# Fitting a minibinder to a hydrophobic face of a Bacillaceae transposase

The surface covered by this binder was a largely hydrophobic patch of a transposase family protein from Bacillaceae, formed by several strands and an adjoining helix, with charged loops at its rim. All structures and binding effects here were computed, and only experiments could confirm them.

Target sequence: MQHHFIIELLGIKDKHVDLWNIEKDSNKWLIELHTKVKKQKCPLCKERTKRIHSYRKQSIQGPILANTPVKIIVKKRRYLCTHCRHTNDYKWWIPTKDVRIP

Starting binder, 70 residues: SREAMEELLRNYREFLRYLDRDVPSARRFFRNNVPPRFGVQGMEYPYESDEDLVIVMRVTFIVLLIILSQ

Modelled complex:
Amino acid sequence: MQHHFIIELLGIKDKHVDLWNIEKDSNKWLIELHTKVKKQKCPLCKERTKRIHSYRKQSIQGPILANTPVKIIVKKRRYLCTHCRHTNDYKWWIPTKDVRIP
Amino acid sequence: SREAMEELLRNYREFLRYLDRDVPSARRFFRNNVPPRFGVQGMEYPYESDEDLVIVMRVTFIVLLIILSQ
């Protein structure tokens, strides 16, 4: 409730991820993100797709702040290549290079 | 302590200044200052990608701002 309002005010300005939850409990800061839906090139055939195959959660360990560790969960999207879907084992992938663009 | 948190905030802000230039510059700054200046334990380059590094640094900066505003 109030956390969503605070998130909007602080404005994480990232072209690739949305911050959707910040929680603190006695043991950790928990920050939950998900990647934005964007057209992605297939690594094999180079055709673009926005079709989502499935999701994968990645846990990233952040720093320890005042004896409270930060844990980050990123819900990453696996994309489905609609061109290649019948021809190879790489019909889906998780884009990992989107953020390196300035 | 509040002093320690303010020092961390300054280090995270400095990383973000390097990031405004380019990702390689920010990555070098992070590598040259980890782990003590960012509170990250036990690693030379702990993140699978530059994307993950940027995510951690931006998120942690926001968390530090929240902590220090209280």
């Amino acid at each position: 409730m109030q956390h969503h309002f605070i998130i909007e005010l602080l404005g994480i300005k990232d072209k690739h991820v949305d911050l959707w939850n910040i929680e603190k409990d006695s043991n950790k800061w928990l920050i939950e993100l998900h990647t934005k839906v964007k057209k992605q090139k297939c690594p094999l055939c180079k055709e673009r797709t926005k079709r989502i195959h499935s999701y994968r959660k990645q846990s990233i360990q952040g720093p320890i702040l005042a004896n409270t560790p930060v844990k980050i969960i990123v819900k990453k999207r696996r994309y489905l290549c609609t061109h290649c879907r019948h021809t190879n084992d790489y019909k889906w992938w998780i884009p990992t290079k989107d953020v390196r663009i300035p | 302590s509040r002093e320690a948190m303010e020092e961390l905030l300054r280090n995270y802000r400095e990383f973000l200044r390097y990031l405004d230039r380019d990702v390689p510059s920010a990555r070098r700054f992070f590598r040259n200052n980890v782990p003590p200046r960012f509170g990250v334990q036990g690693m030379e380059y702990p993140y699978e990608s530059d994307e993950d590094l940027v995510i951690v640094m931006r998120v942690t900066f926001i968390v530090l701002l929240i902590i220090l505003s209280q």

At the start, the binder's third helix laid Val56, Val59, Thr60, Val63 and Ile67 across a target surface that included Trp29, Ile31, Leu65 and Ile72. Each candidate carried two swaps in the binder and was compared with the reference, meaning the best design up to that point.

## The central helix and its surroundings

The first candidate combined p.Val59Ile and p.Ile62Trp, and ranked far worse. Both sites lay in the third helix, where Val59 had rested against the target's Ile31, Leu33 and Ile72, and Ile62 against its Ile12. The variant could not be placed reliably on the target. Crowding by the bulky tryptophan was plausible, but neither swap was tested alone.

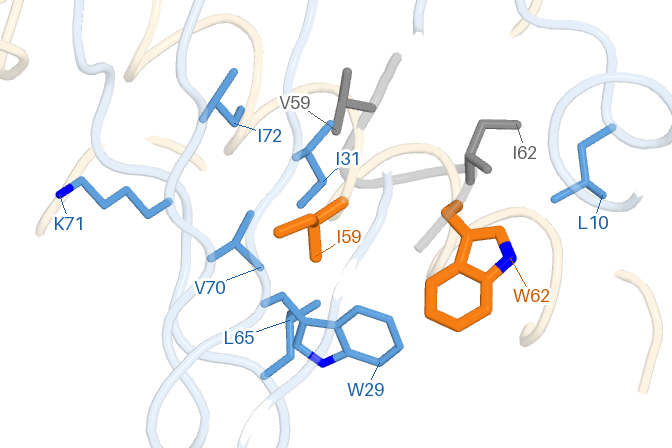
The p.Val59Ile and p.Ile62Trp swaps are overlaid on the earlier pose near target Leu10, Trp29, Ile31 and Ile72, with old side chains gray, new ones orange and target residues blue. The close-ups each come from a single predicted structure, whose polar contacts are dashed; the text counts only contacts that most of the models share.

Pairing p.Met5Val with p.Val23His gave a large predicted loss, with no dependable binding arrangement. Met5, in the first helix, had reached the target's Leu65 and Ala66, which a shorter valine might have missed. Val23, in the second helix, had no lasting target contact, so any harm from histidine was presumably indirect. The starting design remained the reference.

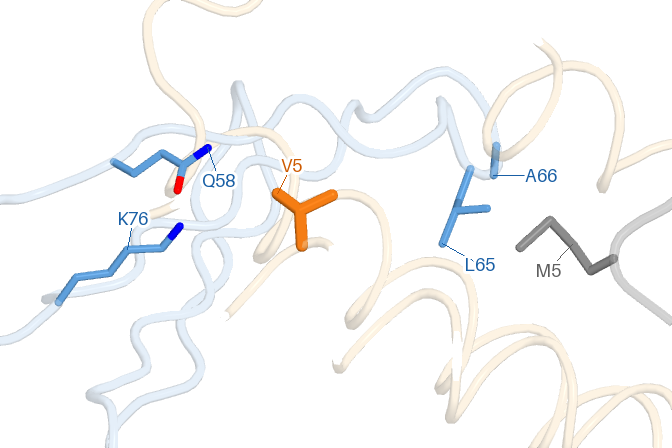
The p.Met5Val swap is overlaid on the earlier pose beside target Leu65 and Ala66.

With p.Glu44Asp and p.Tyr45Lys, in the loop before the third helix, the modelled interaction got stronger. Neither old residue had engaged the target consistently, nor did Asp44, but the long, flexible Lys45 donated a hydrogen bond to target Gln61.

The binder also settled differently. Its Tyr12 met target Leu10, its Val40 met target Leu65, and its Gln41 formed a backbone-to-backbone hydrogen bond with target Ile64. Met5 lost its contacts, and Arg58 lost its bond to the backbone of target Lys13. The gain may have reflected this whole rearrangement, and both swaps entered the reference.

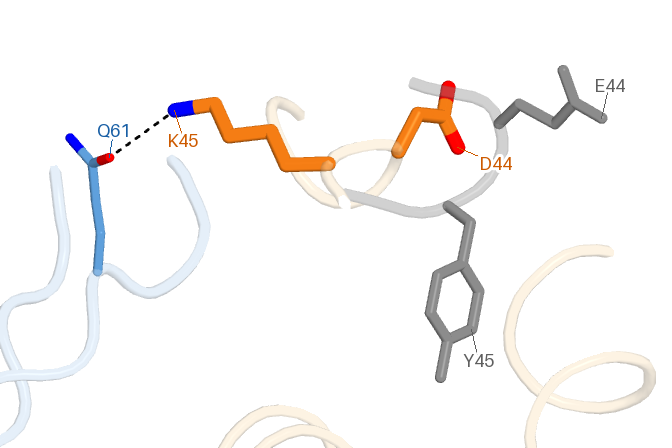
The p.Glu44Asp and p.Tyr45Lys swaps appear near target Gln61, with the old binder overlaid on the new pose.

Next came p.Val59Ile with p.Leu64Tyr, which was expected to hurt badly. Where Val59 had touched target Ile31 and Ile72, isoleucine touched Leu33 and Ile72. Tyr64, further along the helix, kept the leucine's contact with target Leu65. These modest differences did not explain so large a loss. Isoleucine at 59 had now appeared in two poor candidates, making it suspect without isolating its effect.

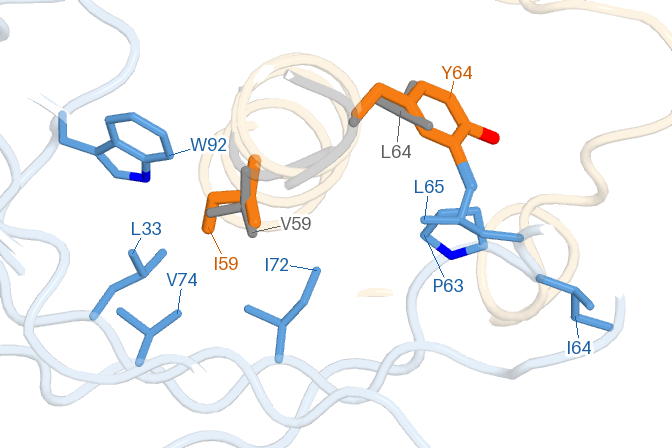
The p.Val59Ile and p.Leu64Tyr swaps appear among target Leu33, Leu65 and Ile72, with the old binder overlaid on the new pose.

## The start of the third helix and the polar rim

The candidate carrying p.Pro35Val and p.Asp52Leu ranked better. Position 35, in the second helix, stayed clear of the target. Asp52 had hydrogen-bonded to target Gln58 while lying against Ile60; leucine gave up that bond and contacted both Ile60 and Pro102. An uncharged side chain plausibly suited those nonpolar neighbours, although removing the proline could also have mattered.

The binder moved again, gaining hydrogen bonds from Tyr47 and Ser49 to the backbones of target Gln61 and Arg100, respectively, and a contact from Thr60 to target Leu65. Lys45 lost its bond, and Ile55 left target Ile72. This became the reference.

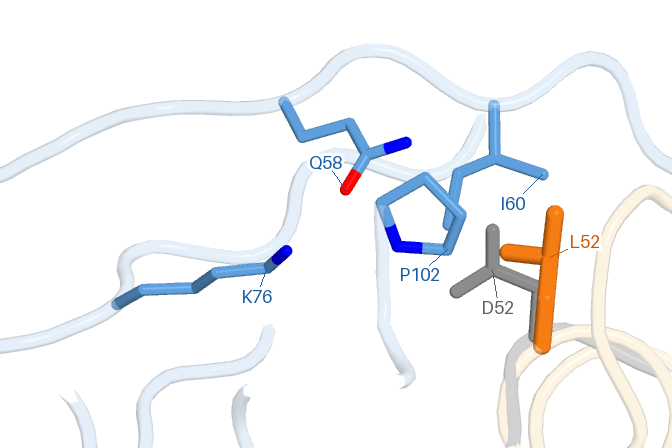
The p.Asp52Leu swap is shown with target Gln58, Ile60 and Pro102.

Combining p.Arg58Asp and p.Ile62Ala left the ranking about the same. Arg58 had formed a salt bridge with target Asp14, whereas aspartate only grazed target Leu10. Alanine at 62 still reached that leucine, as isoleucine had. Apparently neither the bridge nor a large side chain at 62 was essential.

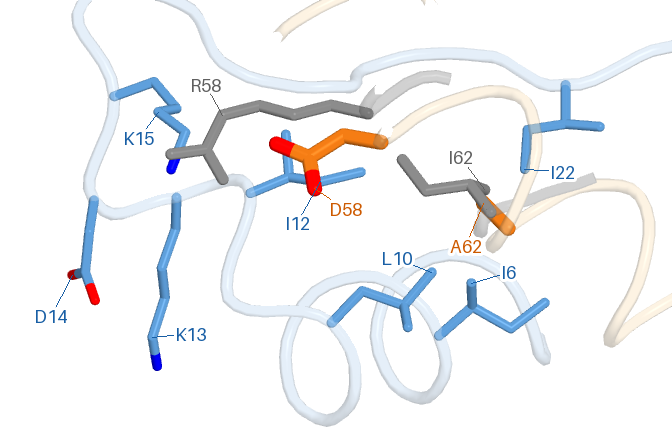
The p.Arg58Asp and p.Ile62Ala swaps are shown near target Leu10, Ile12 and Asp14.

A large predicted loss followed p.Ser49His with p.Val59Tyr. Ser49, in the loop, had bonded to the backbone of target Arg100, and Val59 had sat against target Ile31 and Ile72. No trustworthy complex emerged. Burying tyrosine's hydroxyl among hydrocarbon side chains could have been costly, though histidine might have contributed.

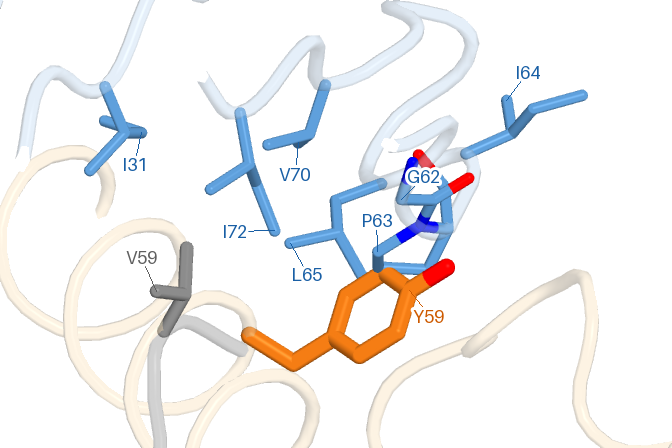
The p.Val59Tyr swap is overlaid on the earlier pose near target Ile31, Val70 and Ile72.

The modelled interaction held steady with p.Gln41Tyr and p.Arg58Asp. Tyr41 preserved the loop's bond to target Ile64, as expected for a link between backbones. Asp58 traded the salt bridge for contact with target Ile12 and a hydrogen bond to the Lys13 backbone. Binder Leu19 also met target Lys13, and Lys45 regained its bond to target Gln61, perhaps compensating. The reference stood.

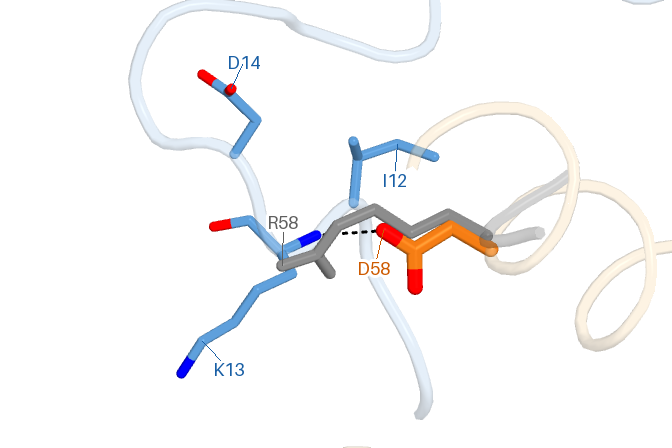
The p.Arg58Asp swap is shown beside target Ile12, Lys13 and Asp14.

Introducing p.Glu48Asp and p.Ile62Val made no appreciable difference to the ranking. Both shortened a side chain while preserving its chemistry. Asp48 stayed against target Pro102, and Val62 kept target Leu10 while adding target Leu19, again suggesting that a smaller residue sufficed there.

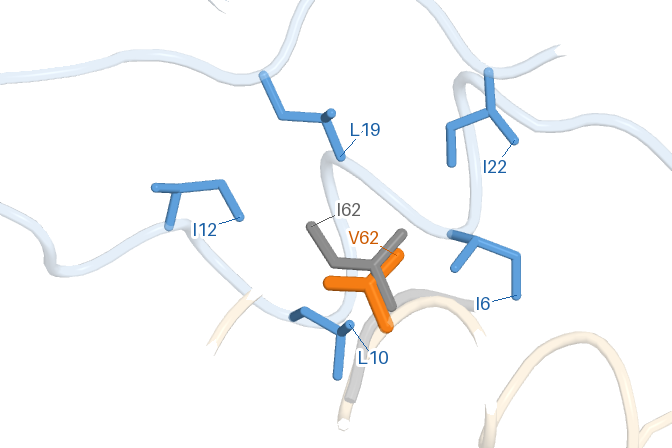
The p.Ile62Val swap is shown near target Leu10 and Leu19.

The pair p.Tyr47Val and p.Leu52Ile also ranked level with the reference. Valine, lacking a hydroxyl, dropped the bond to the backbone of target Gln61, and Ser49 lost its bond too. Ile52 retained target Ile60 but not Pro102. These peripheral contacts therefore looked dispensable.

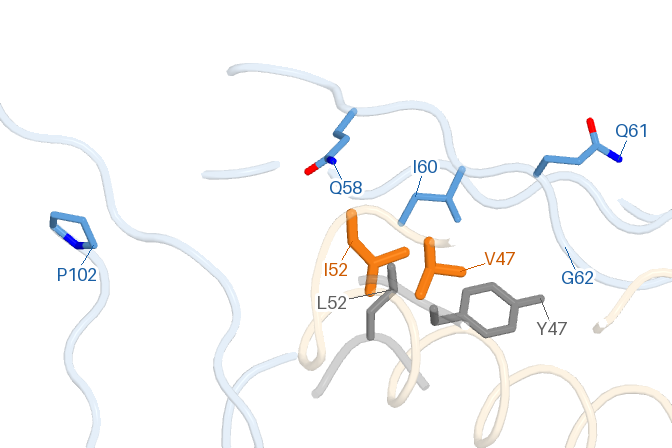
The p.Tyr47Val and p.Leu52Ile swaps are shown with target Ile60, Gln61 and Pro102.

For p.Glu51Ala with p.Leu52Lys, the prediction was essentially unchanged. Glu51 had formed a salt bridge with target Arg100, while alanine merely brushed Arg100 and Ile101. Lys52 kept both of leucine's contacts, probably through the hydrocarbon part of its side chain, and binder Ile55 picked up target Ile60 and Ile72. Position 52 evidently could accommodate a charge on a long side chain.

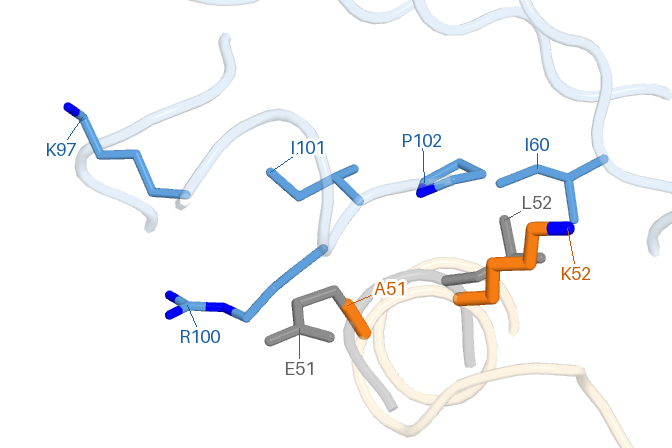
The p.Glu51Ala and p.Leu52Lys swaps are shown with target Ile60, Arg100 and Pro102.

## The hydrophobic face and its borders

Together, p.Gln41Phe and p.Ile62Thr were predicted to be neutral. The backbone bond from position 41 to target Ile64 survived another aromatic replacement. Threonine, branched like isoleucine but more polar, still contacted target Leu10, while binder Val63 lost touch with target Val70.

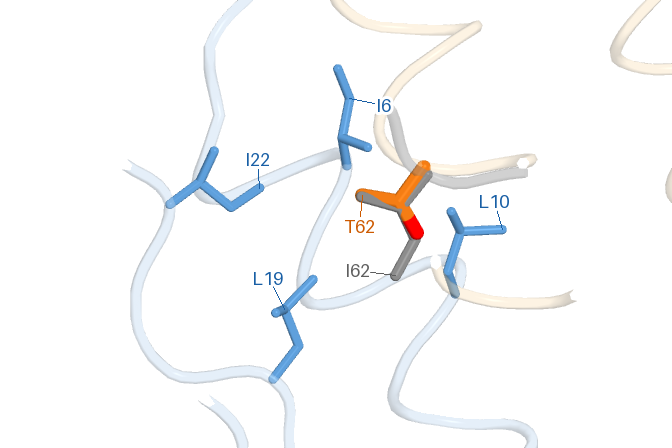
The p.Ile62Thr swap is shown among target Ile6, Leu10, Leu19 and Ile22.

The candidate with p.Tyr12Leu and p.Val59Phe ranked about equal to the reference. In the first helix, Leu12 lost tyrosine's hydrogen bond to the backbone of target Leu10 but touched both Leu10 and Ile12. Phe59 kept target Ile31 and exchanged Ile72 for the target's Leu19 and Leu33.

Nearby, binder Arg58 gained contacts with target Ile12 and Lys13, and Ile62 with target Ile7, while binder Val63 and Leu65 let go of target Val70 and Ile6, respectively. Since a phenyl ring fitted at 59, size alone seemed unable to explain the earlier losses involving isoleucine and tyrosine.

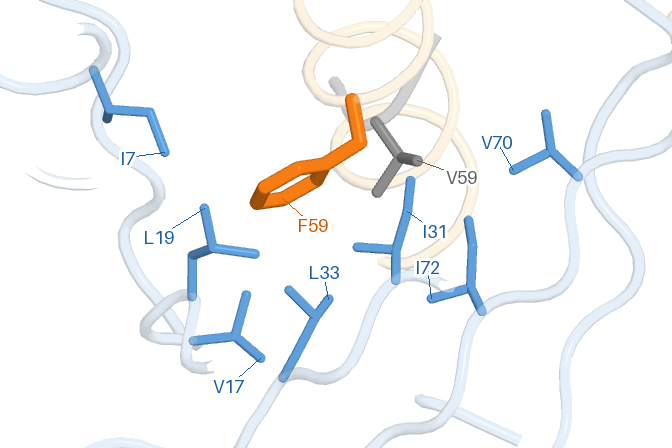
The p.Val59Phe swap is shown among target Leu19, Ile31, Leu33 and Ile72.

Neither a gain nor a loss was predicted for p.Leu52Met with p.Ile66Gln. Methionine held target Ile60 but released Pro102. Near the end of the third helix, Ile66 had touched target His3, Ile6, Ile22 and Trp29; the more polar glutamine kept only Ile22 and Trp29. The returning bond from Lys45 to target Gln61 may have offset this.

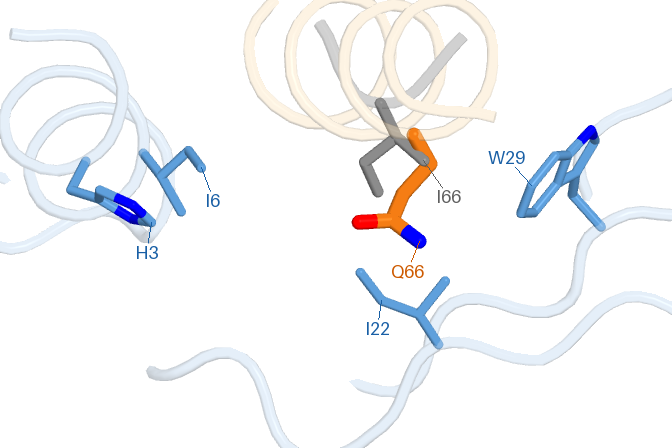
The p.Ile66Gln swap is shown with target His3, Ile6, Ile22 and Trp29.

With p.Leu9Met and p.Tyr47Phe, the ranking again stayed put. Binder Leu9, in the first helix, had only skimmed target Leu10, and methionine made no persistent contact. Phenylalanine lost Tyr47's bond to the backbone of target Gln61, but Lys45 bonded to that backbone instead, possibly standing in for it.

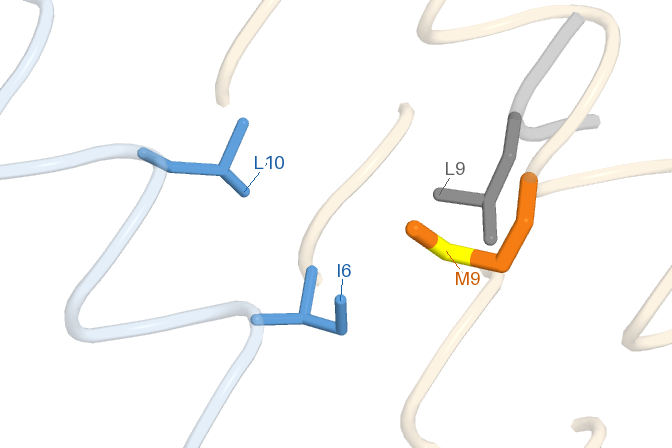
The p.Leu9Met swap is shown near target Ile6 and Leu10.

The swaps p.Leu16Lys and p.Ile67Met produced no clear predicted change. Position 16, in the first helix, remained off the interface. Met67 kept isoleucine's contact with target Trp29 and extended to target Leu65, but the extra reach brought no evident benefit.

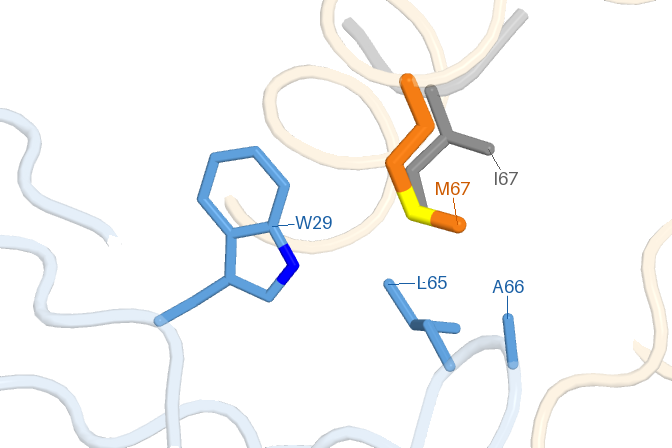
The p.Ile67Met swap is shown with target Trp29, Leu65 and Ala66.

## Contacts with the target's two ends

Making p.Ser49Asn and p.Leu65Gln left the modelled interaction much as it was. Asparagine, another hydrogen-bonding residue, maintained the link to the backbone of target Arg100. The binder's Leu65 had lain against Ile6, Leu9 and Leu10 in the target's helix, while glutamine retained only Ile6. This edge appeared to tolerate some polarity.

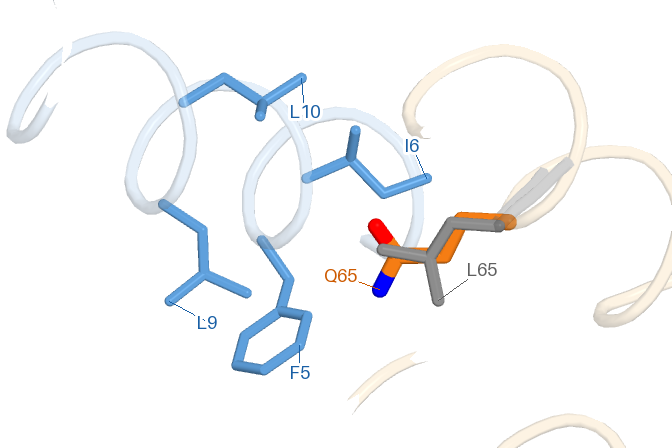
The p.Leu65Gln swap is shown beside target Ile6, Leu9 and Leu10.

Combining p.Leu16Glu with p.Glu51Asp gave a predicted gain. Like the leucine before it, Glu16 had no regular target contact. The shorter Asp51 gave up the salt bridge to target Arg100 and only lightly touched target His16 and Asp98. Ser49 lost its bond to target Arg100, while Lys45 recovered its bond to target Gln61.

The contacts did not explain the improvement, since that lysine bond had also returned in neutral candidates. Neither swap could be credited alone, and both were kept.

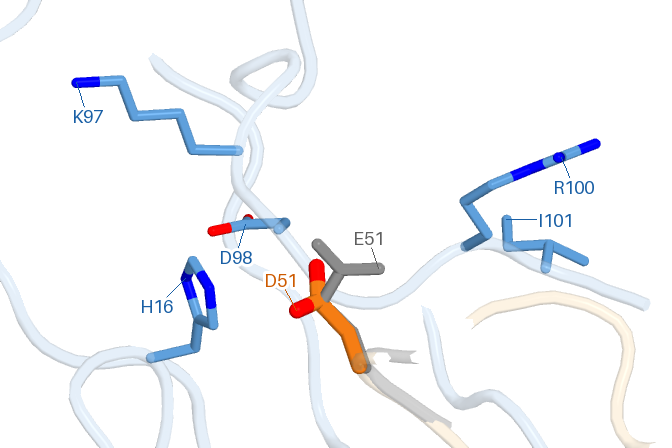
The p.Glu51Asp swap is shown near target His16, Asp98 and Arg100.

## The whole interface

The best design overall carried p.Leu16Glu, p.Pro35Val, p.Glu44Asp, p.Tyr45Lys, p.Glu51Asp and p.Asp52Leu. It ranked far better than the start, and its interface was predicted with confidence.

Final binder: SREAMEELLRNYREFERYLDRDVPSARRFFRNNVVPRFGVQGMDKPYESDDLLVIVMRVTFIVLLIILSQ

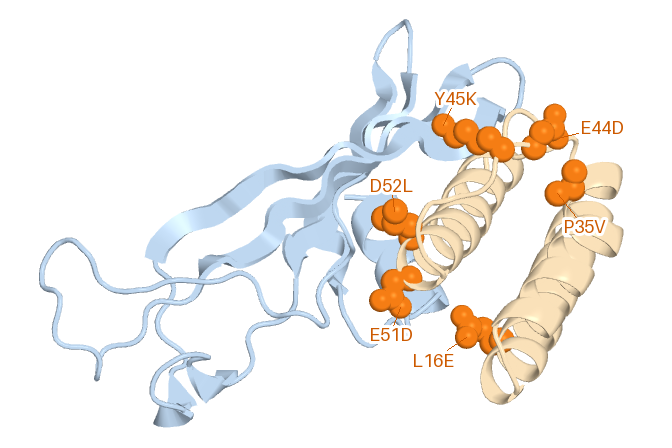
The final complex shows the target in pale blue and the binder in pale orange, with side chains that differ from the start as orange spheres.

The predictions favored a mostly nonpolar third helix, with binder Val59, Thr60, Val63, Leu64, Ile66 and Ile67 covering the target's Trp29, Ile31, Pro63, Leu65 and Ile72. Binder Tyr12, Ile62 and Leu65 covered target Leu10. In the binder's loop, Val40 and Met43 added hydrophobic contact, the backbone at 41 paired with target Ile64, and Lys45 and Tyr47 bonded to target Gln61. Positions 40, 43, 60 and 63 were never varied, so their importance rested on contacts alone.

At binder position 52, the predictions favored a side chain with enough hydrocarbon to meet target Ile60, whether leucine, isoleucine, methionine or lysine. Position 62 accepted small residues, 65 and 66 accepted glutamine, and the salt bridges at the rim appeared optional.

For the centre, they favored keeping valine at 59, with phenylalanine tolerated, and leucine at 64. The swaps to avoid, with the caveat that each was seen only in a pair, were isoleucine or tyrosine at 59, tryptophan at 62, tyrosine at 64, histidine at 23 or 49, and valine at 5.